# Nanobody changes at the surface of an acyl carrier protein

The target is the acyl carrier protein of Nitrogeniibacter aestuarii.

Target sequence: MKPEVIRGDVVALLRRIAPEADLDALRGDRALRAQIDIDSMDSLNILAGLAEVFGIAVPETDYGRLQTLDDIVAYVAERTGSGGG

Starting nanobody, numbered sequentially along the chain: QVQLQQSGGGLVQAGGSLRLSCAASGRYASLFNRGWFRQAPGKEREFVGGIRSDDGSTTYADSVRGRFTISRDDAKATVYLQMNSLKPEDTAVYYCATVRPSITISRASDANIWGQGTQVTVSS

In silico complex, binder last:
Amino acid sequence: MKPEVIRGDVVALLRRIAPEADLDALRGDRALRAQIDIDSMDSLNILAGLAEVFGIAVPETDYGRLQTLDDIVAYVAERTGSGGG
Amino acid sequence: QVQLQQSGGGLVQAGGSLRLSCAASGRYASLFNRGWFRQAPGKEREFVGGIRSDDGSTTYADSVRGRFTISRDDAKATVYLQMNSLKPEDTAVYYCATVRPSITISRASDANIWGQGTQVTVSS
């Protein structure tokens, strides 16, 4: 999958979880927590949403890797790389 | 988890009309694009049409363009397939499916979750 396609899917998910956030101003290289008001429940919803939208597993041991939008896109690309799966 | 419940279908004379419904449930149901597919006896499941969740734009297979219309009711998380000018070759089991937000709906292999299917039979 192309990174921009993945990014679009992730932003759509974030818009659902944090509908009052200014996602147009979101920087991909900065922590999500620094840019949008998300709590621990929102974080769990993001991870559950990634699993549902992309059909991937996101084990708790990987949570620390998912701090920025760029991190999430790279993580998803790795799990859905060549083979489309 | 997103779940799809289909309704509608049945037997109709050629030239007639039917409307199929596909209601979605689940926290993230509104994020997914919705597609309609059909499978006639002895044939592969084929694309009929789809609707994008973000802007409501629709796409149709050539065989149904101008006869079938897809619409949605966002409040009910439901997508409809209005089938007009039905022909015997439209006889099939019709399936509703979800597709990831950024994928253009065109192939059964793009689908994540499928509805249960509903029979449409068009008599001559």
């Amino acid at each position: 999958m192309k990174p921009e396609v993945i990014r679009g899917d992730v932003v759509a998910l974030l818009r659902r979880i944090a509908p009052e956030a200014d996602l147009d101003a979101l920087r991909g290289d900065r922590a999500l927590r620094a840019q949008i008001d998300i709590d621990s429940m929102d974080s769990l919803n993001i991870l559950a949403g990634l699993a549902e939208v992309f059909g991937i597993a996101v084990p708790e041991t990987d949570y620390g890797r998912l701090q920025t939008l760029d991190d999430i896109v790279a993580y998803v690309a790795e799990r859905t790389g060549s083979g489309g799966g | 988890q997103v779940q799809l419940q289909q309704s509608g279908g049945g037997l109709v004379q050629a030239g007639g009309s039917l409307r199929l419904s596909c209601a979605a449930s689940g926290r993230y149901a509104s994020l997914f694009n919705r597609g309609w597919f059909r499978q006639a006896p002895g044939k592969e499941r084929e694309f009929v049409g789809g609707i994008r969740s973000d802007d409501g734009s629709t796409t149709y297979a050539d065989s149904v363009r101008g006869r079938f219309t897809i619409s949605r009711d966002d409040a009910k998380a439901t997508v409809y397939l209005q089938m007009n000018s039905l022909k015997p070759e439209d006889t099939a089991v019709y399936y509703c499916a979800t597709v990831r937000p950024s994928i253009t709906i065109s192939r059964a292999s793009d689908a994540n979750i499928w509805g249960q299917g509903t029979q449409v039979t068009v008599s001559s």

All structures and binding outcomes here are computed predictions, not measurements.

## Ser102Phe

Binder Ser102, in CDR3, hydrogen-bonds with target Val5 and Asp9. Replacing it with phenylalanine decreases predicted affinity, and the model no longer places the binder reliably. The ring cannot make serine's side-chain hydrogen bonds and may be too bulky here.

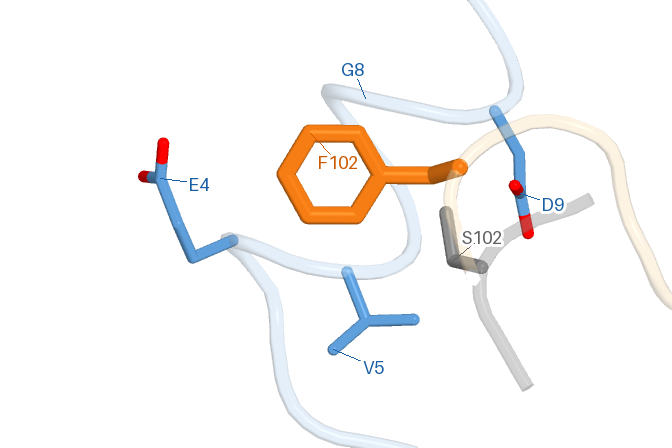
Ser102Phe near target Val5 and Asp9, with the old side chain gray, the new one orange and target residues blue. Here and below, any dashes link polar atoms that lie close in one sampled model; some don't hold up in repeat predictions, and the text doesn't count them.

## Asp54Gly

Binder Asp54, in CDR2, has no consistent contact with the target. Predicted affinity increases with glycine, making this variant the current lead.

Gly54 makes no steady contact either, but the binder shifts. Its Tyr28, Leu31 and Pro101 gain packing against target Val53, while its Arg100 loses a salt bridge to target Asp9. Removing a negative charge near an acidic surface, or loosening the loop, may permit the move.

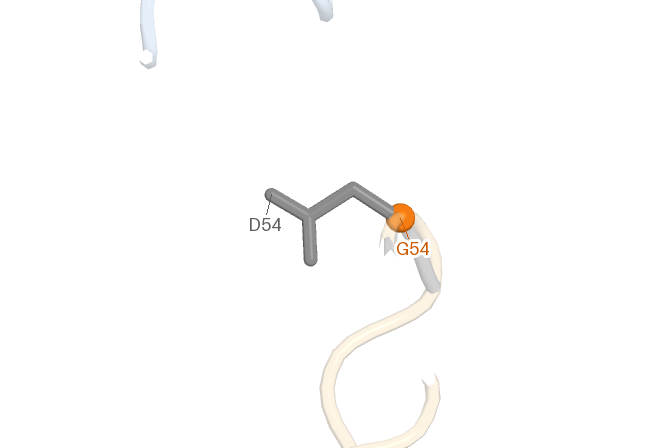
Asp54Gly, with the old binder overlaid on the new pose and no target residue close enough to draw.

## Tyr28Ser + Ser102Tyr

In CDR1, binder Tyr28 rests against target Leu13, Arg16, Ile17, Gly49, Glu52 and Val53, whereas Ser102 now only grazes the target. Predicted affinity decreases sharply, with no dependable pose. Serine probably leaves the ring's site empty, although added bulk at 102 may also hurt.

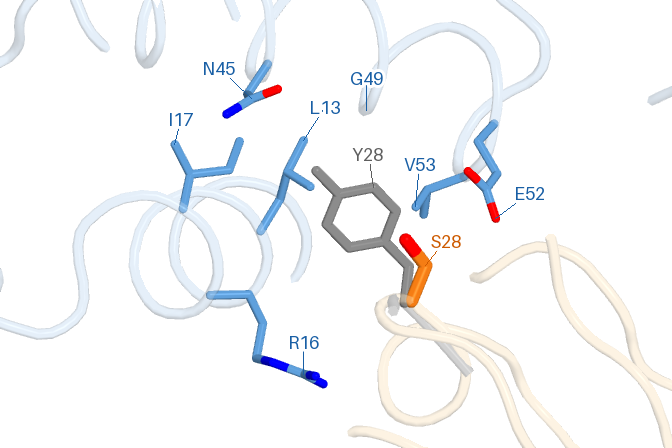
Tyr28Ser overlaid on the earlier pose, among target Leu13, Arg16, Gly49 and Val53.

## Ser30Arg + Ile103Pro

Binder Ser30 hydrogen-bonds to target Arg16, and Ile103 has no stable contact. The pair brings a large decrease in predicted affinity and an uncertain placement. Arg30 could repel target Arg16, and proline could distort CDR3.

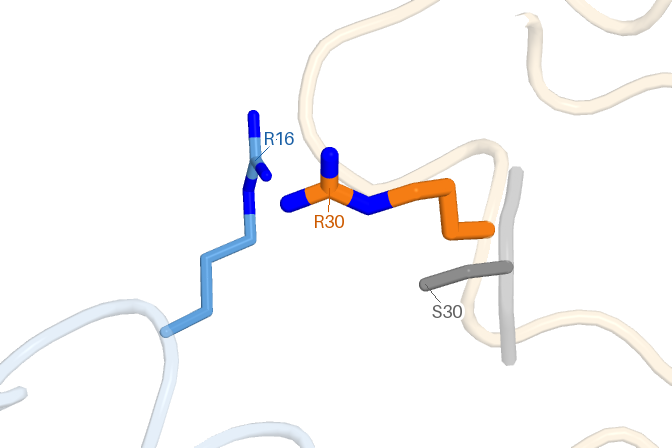
Ser30Arg beside target Arg16.

## Arg27Ile + Arg52Phe

Binder Arg27 hydrogen-bonds through its backbone to target Arg16, while binder Arg52 forms a salt bridge with target Asp9. Predicted affinity decreases.

Ile27 keeps the backbone bond, but Phe52 loses contact. In the shifted pose, binder Arg100 pairs with Asp9, and binder Tyr28 and Leu31 leave target Val53. Losing the Arg52 bridge may drive this rearrangement.

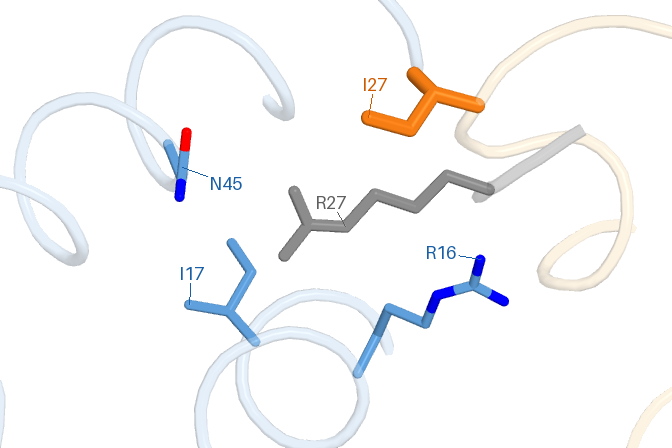
Arg27Ile near target Arg16, Ile17 and Asn45.

## Tyr28Trp + Phe32Met + Ile103Tyr

Binder Tyr28 occupies the site around target Leu13 and Gly49, Phe32 leans on target Val53, and Ile103 has no steady partner. Predicted affinity is essentially unchanged, so the current lead stays.

Trp28 keeps the tyrosine's contacts and adds target Ala48, and Tyr103 reaches target Thr80. Met32, however, only brushes the surface, and binder Leu31 loses target Arg16. Gains and losses may cancel.

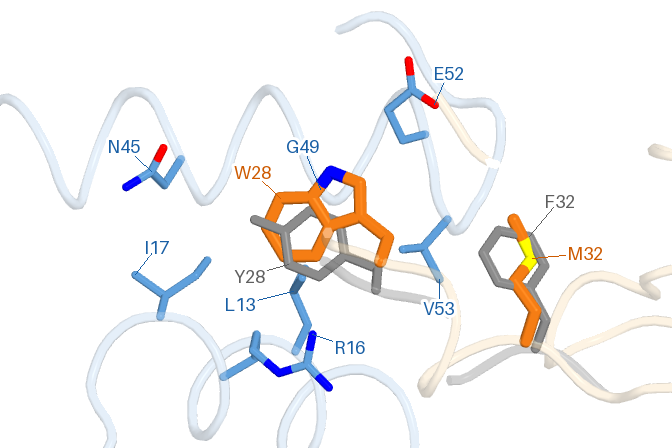
Tyr28Trp + Phe32Met with target Leu13, Gly49, Glu52 and Val53.

## Pro101Ile

Binder Pro101 sits against target Asp9 and Val53. With isoleucine, predicted affinity decreases and the pose becomes unreliable. Proline restricts the backbone, so in this background it may help hold CDR3 in shape.

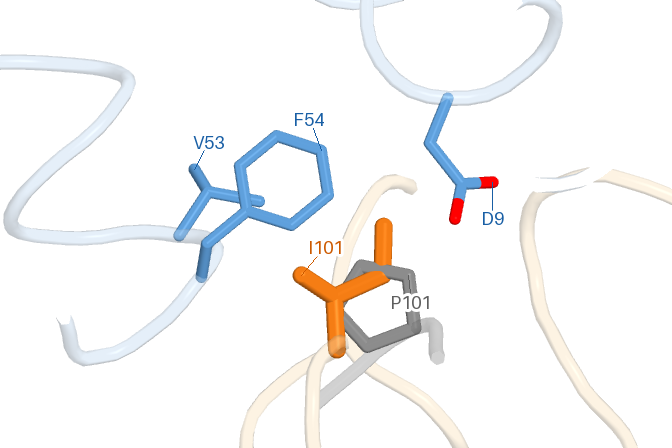
Pro101Ile near target Asp9, Val53 and Phe54.

## Leu31Glu + Phe32Glu

Binder Leu31 touches target Ala12, Leu13, Arg16 and Val53, and Phe32 shares Val53. Predicted affinity decreases steeply, leaving no credible pose. Charged groups are costly to bury, and these would probably cover a largely nonpolar patch beside the target's acidic Glu52.

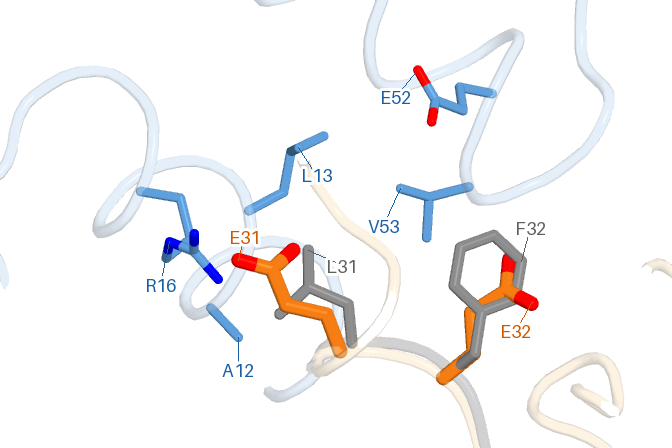
Leu31Glu + Phe32Glu overlaid on the earlier pose, near target Ala12, Leu13, Glu52 and Val53.

## Arg27Tyr + Pro101Ile

Binder Arg27 holds target Arg16 through its backbone, and Pro101 contacts target Asp9 and Val53. Together the changes increase predicted affinity, and both enter the current lead.

Tyr27 keeps the backbone bond and packs against target Arg16 and Asn45. Ile101 adds target Phe54 and a backbone-to-backbone hydrogen bond with Val53, which proline, lacking an amide hydrogen, cannot donate. Binder Tyr28 trades target Arg16 and Ile17 for Ala48 and a bond to the Gly49 backbone, while binder Ser30 loses its bond to Arg16.

Since Pro101Ile alone was unfavorable, Tyr27 makes the difference, perhaps by steadying a pose that Ile101 can use.

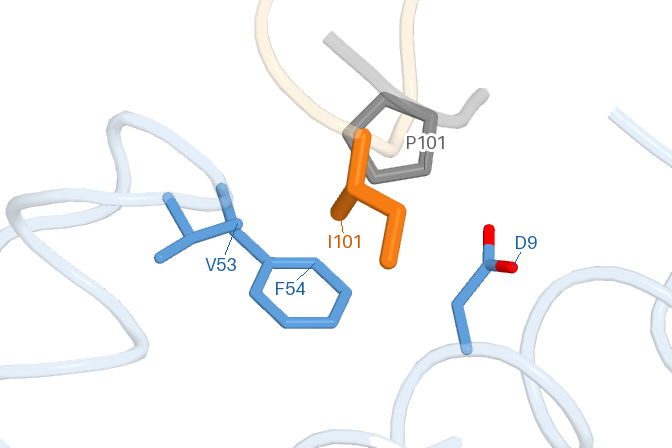
Pro101Ile against target Asp9, Val53 and Phe54.

## Tyr28His

Binder Tyr28 now packs against target Leu13, Ala48, Gly49, Glu52 and Val53, and hydrogen-bonds to the backbones of Asn45 and Gly49. Histidine greatly decreases predicted affinity, and the model cannot settle on a pose. This smaller, more polar ring probably neither fills the site nor reaches those backbone groups.

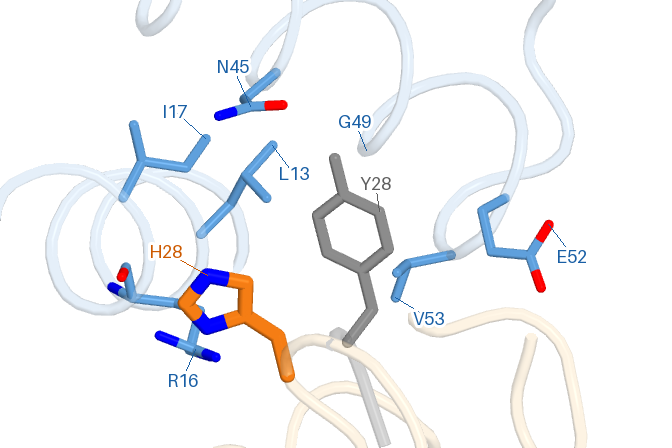
Tyr28His overlaid on the earlier pose, near target Leu13, Asn45, Gly49 and Val53.

## Tyr28Glu + Ser102Met

Binder Tyr28 fills the same site, while Ser102 lightly touches target Met1, Asp9, Phe54 and Thr80. A large decrease in predicted affinity follows, without a trustworthy pose. Glu28 would replace a buried ring with a negative charge near target Glu52, though Met102 may share responsibility.

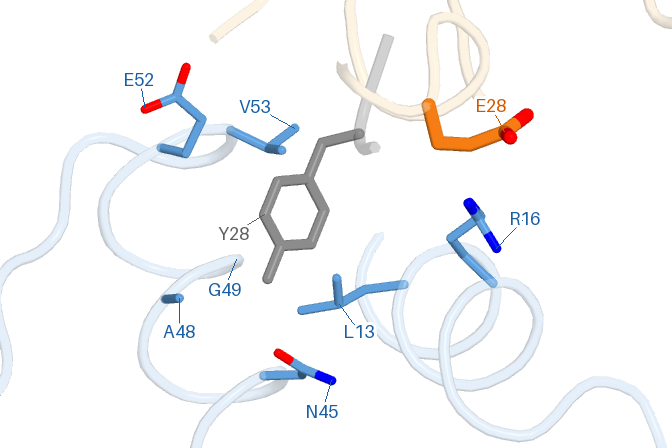
Tyr28Glu overlaid on the earlier pose, near target Leu13, Gly49 and Glu52.

## Arg100Phe + Ile101Met

Binder Arg100 lies along target Val53, Phe54 and Gly55, and Ile101 contacts Asp9, Val53 and Phe54. Predicted affinity decreases. Both replacements keep the same partners, including the backbone bond to Val53, so the contacts do not explain the result.

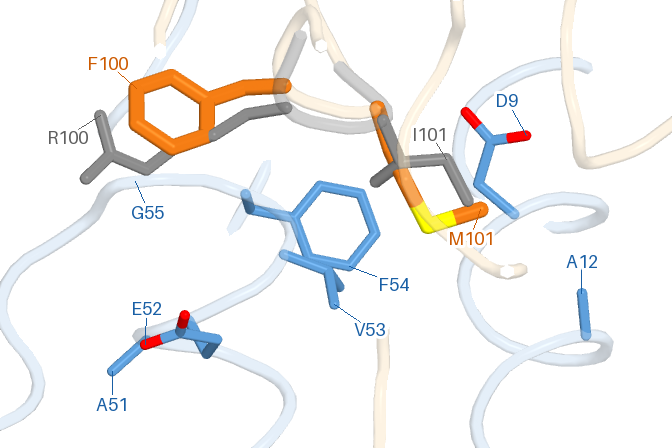
Arg100Phe + Ile101Met near target Asp9, Val53, Phe54 and Gly55.

## Phe32Asn

Binder Phe32 covers target Glu52 and Val53. On changing it to asparagine, predicted affinity decreases sharply and no reliable pose remains. A short polar amide is probably a poor substitute for nonpolar bulk over Val53.

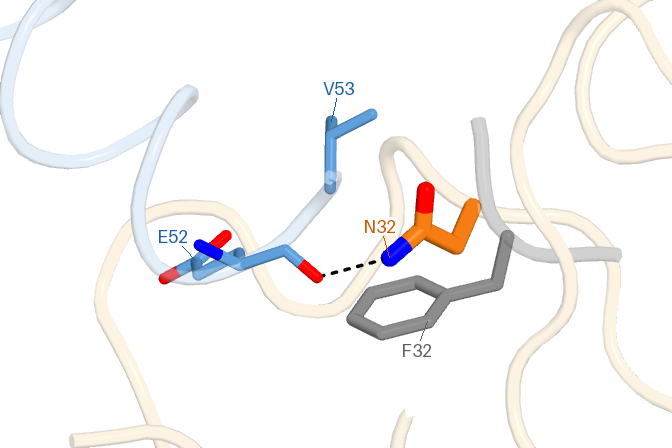
Phe32Asn beside target Glu52 and Val53.

## Val99Phe + Thr104Tyr + Ile105Thr

None of these binder CDR3 residues contacts the target consistently. Predicted affinity increases, and all three changes join the current lead. The new residues also lack steady contacts, and binder Leu31 loses target Arg16. The contacts leave the gain unexplained, although loop shape may matter.

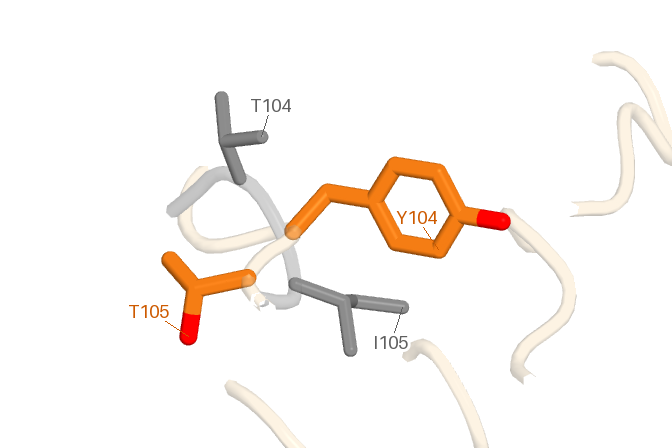
Thr104Tyr + Ile105Thr, with no target residue close enough to draw.

## Leu31Val

Binder Leu31 rests on target Ala12, Leu13 and Val53. Valine increases predicted affinity and is carried forward.

Val31 keeps those partners and regains target Arg16. Elsewhere, binder Tyr27 hydrogen-bonds to target Asn45, Ser102 bonds to the target's Phe54 backbone, and Tyr104 packs against target Val5. The shorter side chain may let both loops settle closer.

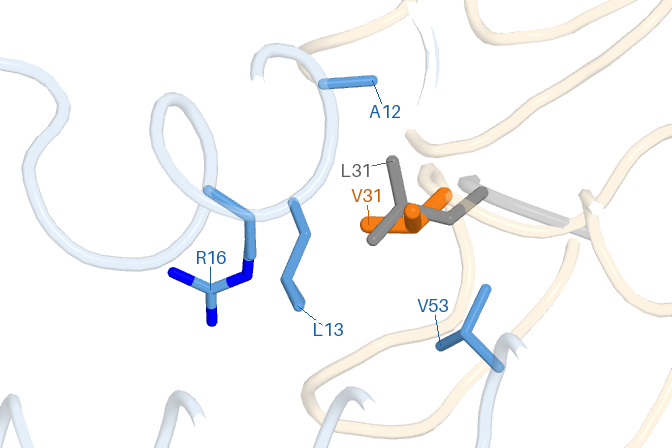
Leu31Val among target Ala12, Leu13, Arg16 and Val53.

## Val31Trp + Gly54Asn + Tyr104His

Binder Val31 nestles against target Ala12, Leu13, Arg16 and Val53, and Gly54 skims Gly8, Asp9 and Ala12. Binder Tyr104 packs on target Met1 and Val5 and hydrogen-bonds to Asp9. Predicted affinity decreases markedly, and the placement is uncertain. Crowding at 31 or 54 is plausible, as is losing tyrosine's reach.

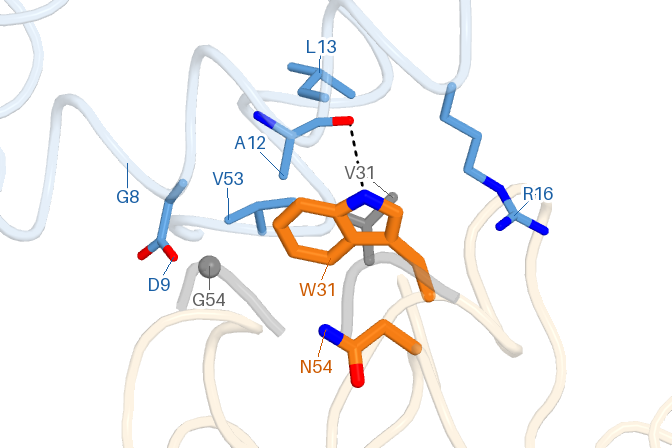
Val31Trp + Gly54Asn near target Asp9, Ala12, Leu13 and Val53.

## Val31Gln + Gly54Glu + Tyr104Val

The same binder residues change: Val31 on the nonpolar patch, Gly54 near target Asp9, and Tyr104 bonded to it. The decrease in predicted affinity is large, again with no dependable pose. Gln31 brings polarity to the patch, Glu54 may repel Asp9, and Val104 has no hydroxyl, so any could contribute.

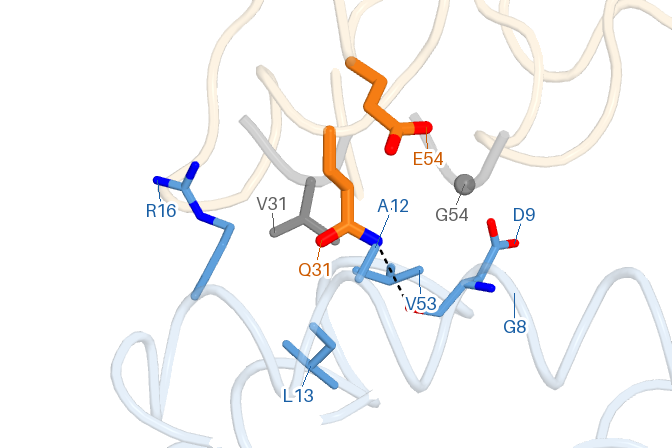
Val31Gln + Gly54Glu near target Asp9, Ala12, Leu13 and Val53.

## Val31Leu + Arg100Pro + Tyr104Ser

Binder Val31 touches the patch around target Leu13, Arg100 contacts target Val53 and Gly55, and Tyr104 reaches target Met1, Val5 and Asp9. Here predicted affinity decreases.

Leu31 keeps valine's partners, but Pro100 packs only on target Phe54, Ser104 loses contact, and binder Tyr27 loses its bond to target Asn45. That bond appeared with Leu31Val, supporting the idea that valine fits better.

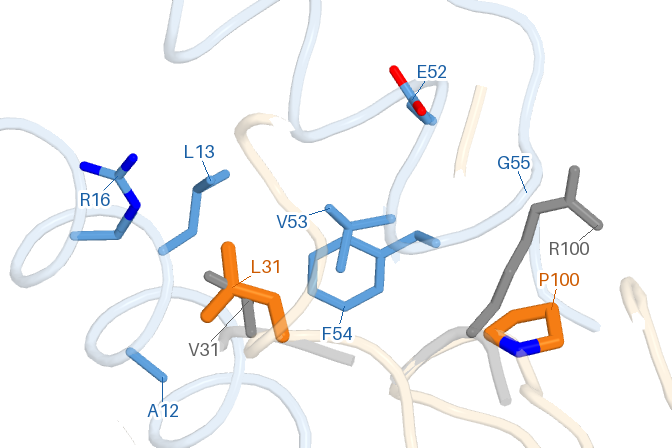
Val31Leu + Arg100Pro near target Leu13, Val53, Phe54 and Gly55.

## Phe32Tyr + Ser53Asn + Tyr104Ile

Binder Phe32 packs against target Glu52 and Val53, binder Ser53 grazes target Ala12, and Tyr104 contacts target Met1, Val5 and Asp9. Predicted affinity decreases substantially.

Tyr32 keeps its packing and adds hydrogen bonds to Glu52, Asn53 still only grazes Ala12, and Ile104 loses contact. Losing Tyr104 may outweigh the new bonds, which must also repay the cost of displacing water.

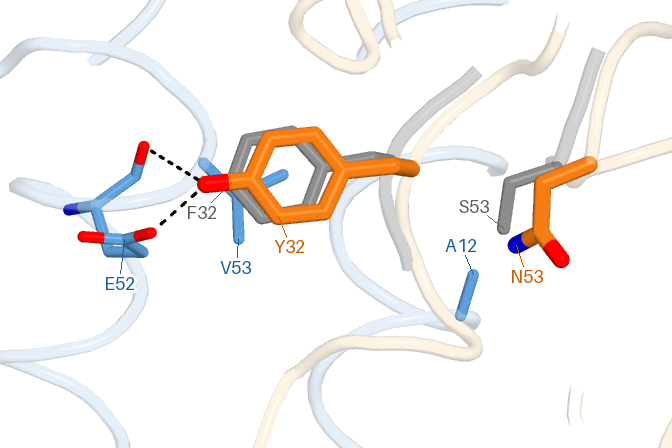
Phe32Tyr + Ser53Asn near target Ala12, Glu52 and Val53.

## The final design

The best design overall carries Arg27Tyr + Leu31Val + Asp54Gly + Val99Phe + Pro101Ile + Thr104Tyr + Ile105Thr. Its predicted affinity is far higher than the starting nanobody's, and its interface is confidently modelled.

Final sequence: QVQLQQSGGGLVQAGGSLRLSCAASGYYASVFNRGWFRQAPGKEREFVGGIRSGDGSTTYADSVRGRFTISRDDAKATVYLQMNSLKPEDTAVYYCATFRISIYTSRASDANIWGQGTQVTVSS

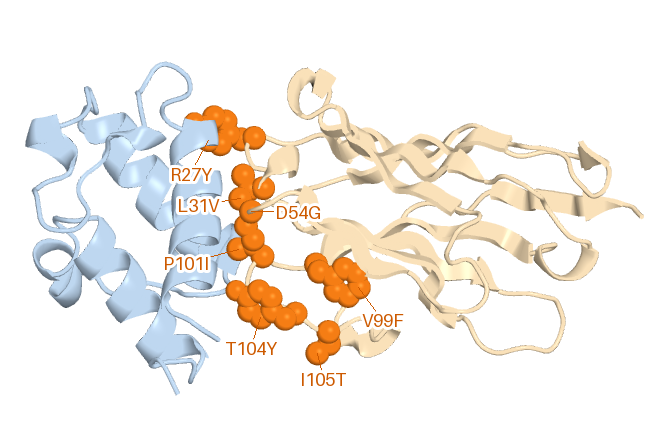
The whole final complex, with the target pale blue, the binder pale orange and side chains that differ from the start as orange spheres.

## What this target wants

The predictions favor nonpolar cover over target Leu13 and Val53. On the binder, that means a large aromatic at 28, with tyrosine also bonding to the target backbone, a compact valine at 31 and phenylalanine at 32. Tyr27 extends the interface to target Arg16 and Asn45 and appears to enable Ile101, which packs on target Phe54 and bonds to the Val53 backbone.

Around target Asp9, the favored binder has Arg52 for a salt bridge, Tyr104 for a hydrogen bond with nearby packing, and small residues at 54 and 102. It keeps Arg100 along target Val53 and Gly55. The evidence for positions 52, 100 and 104 comes only from combined changes.

The predictions argue against smaller polar or acidic residues at binder positions 28, 31 and 32, negative charge at 54, and bulk at 31 or 102.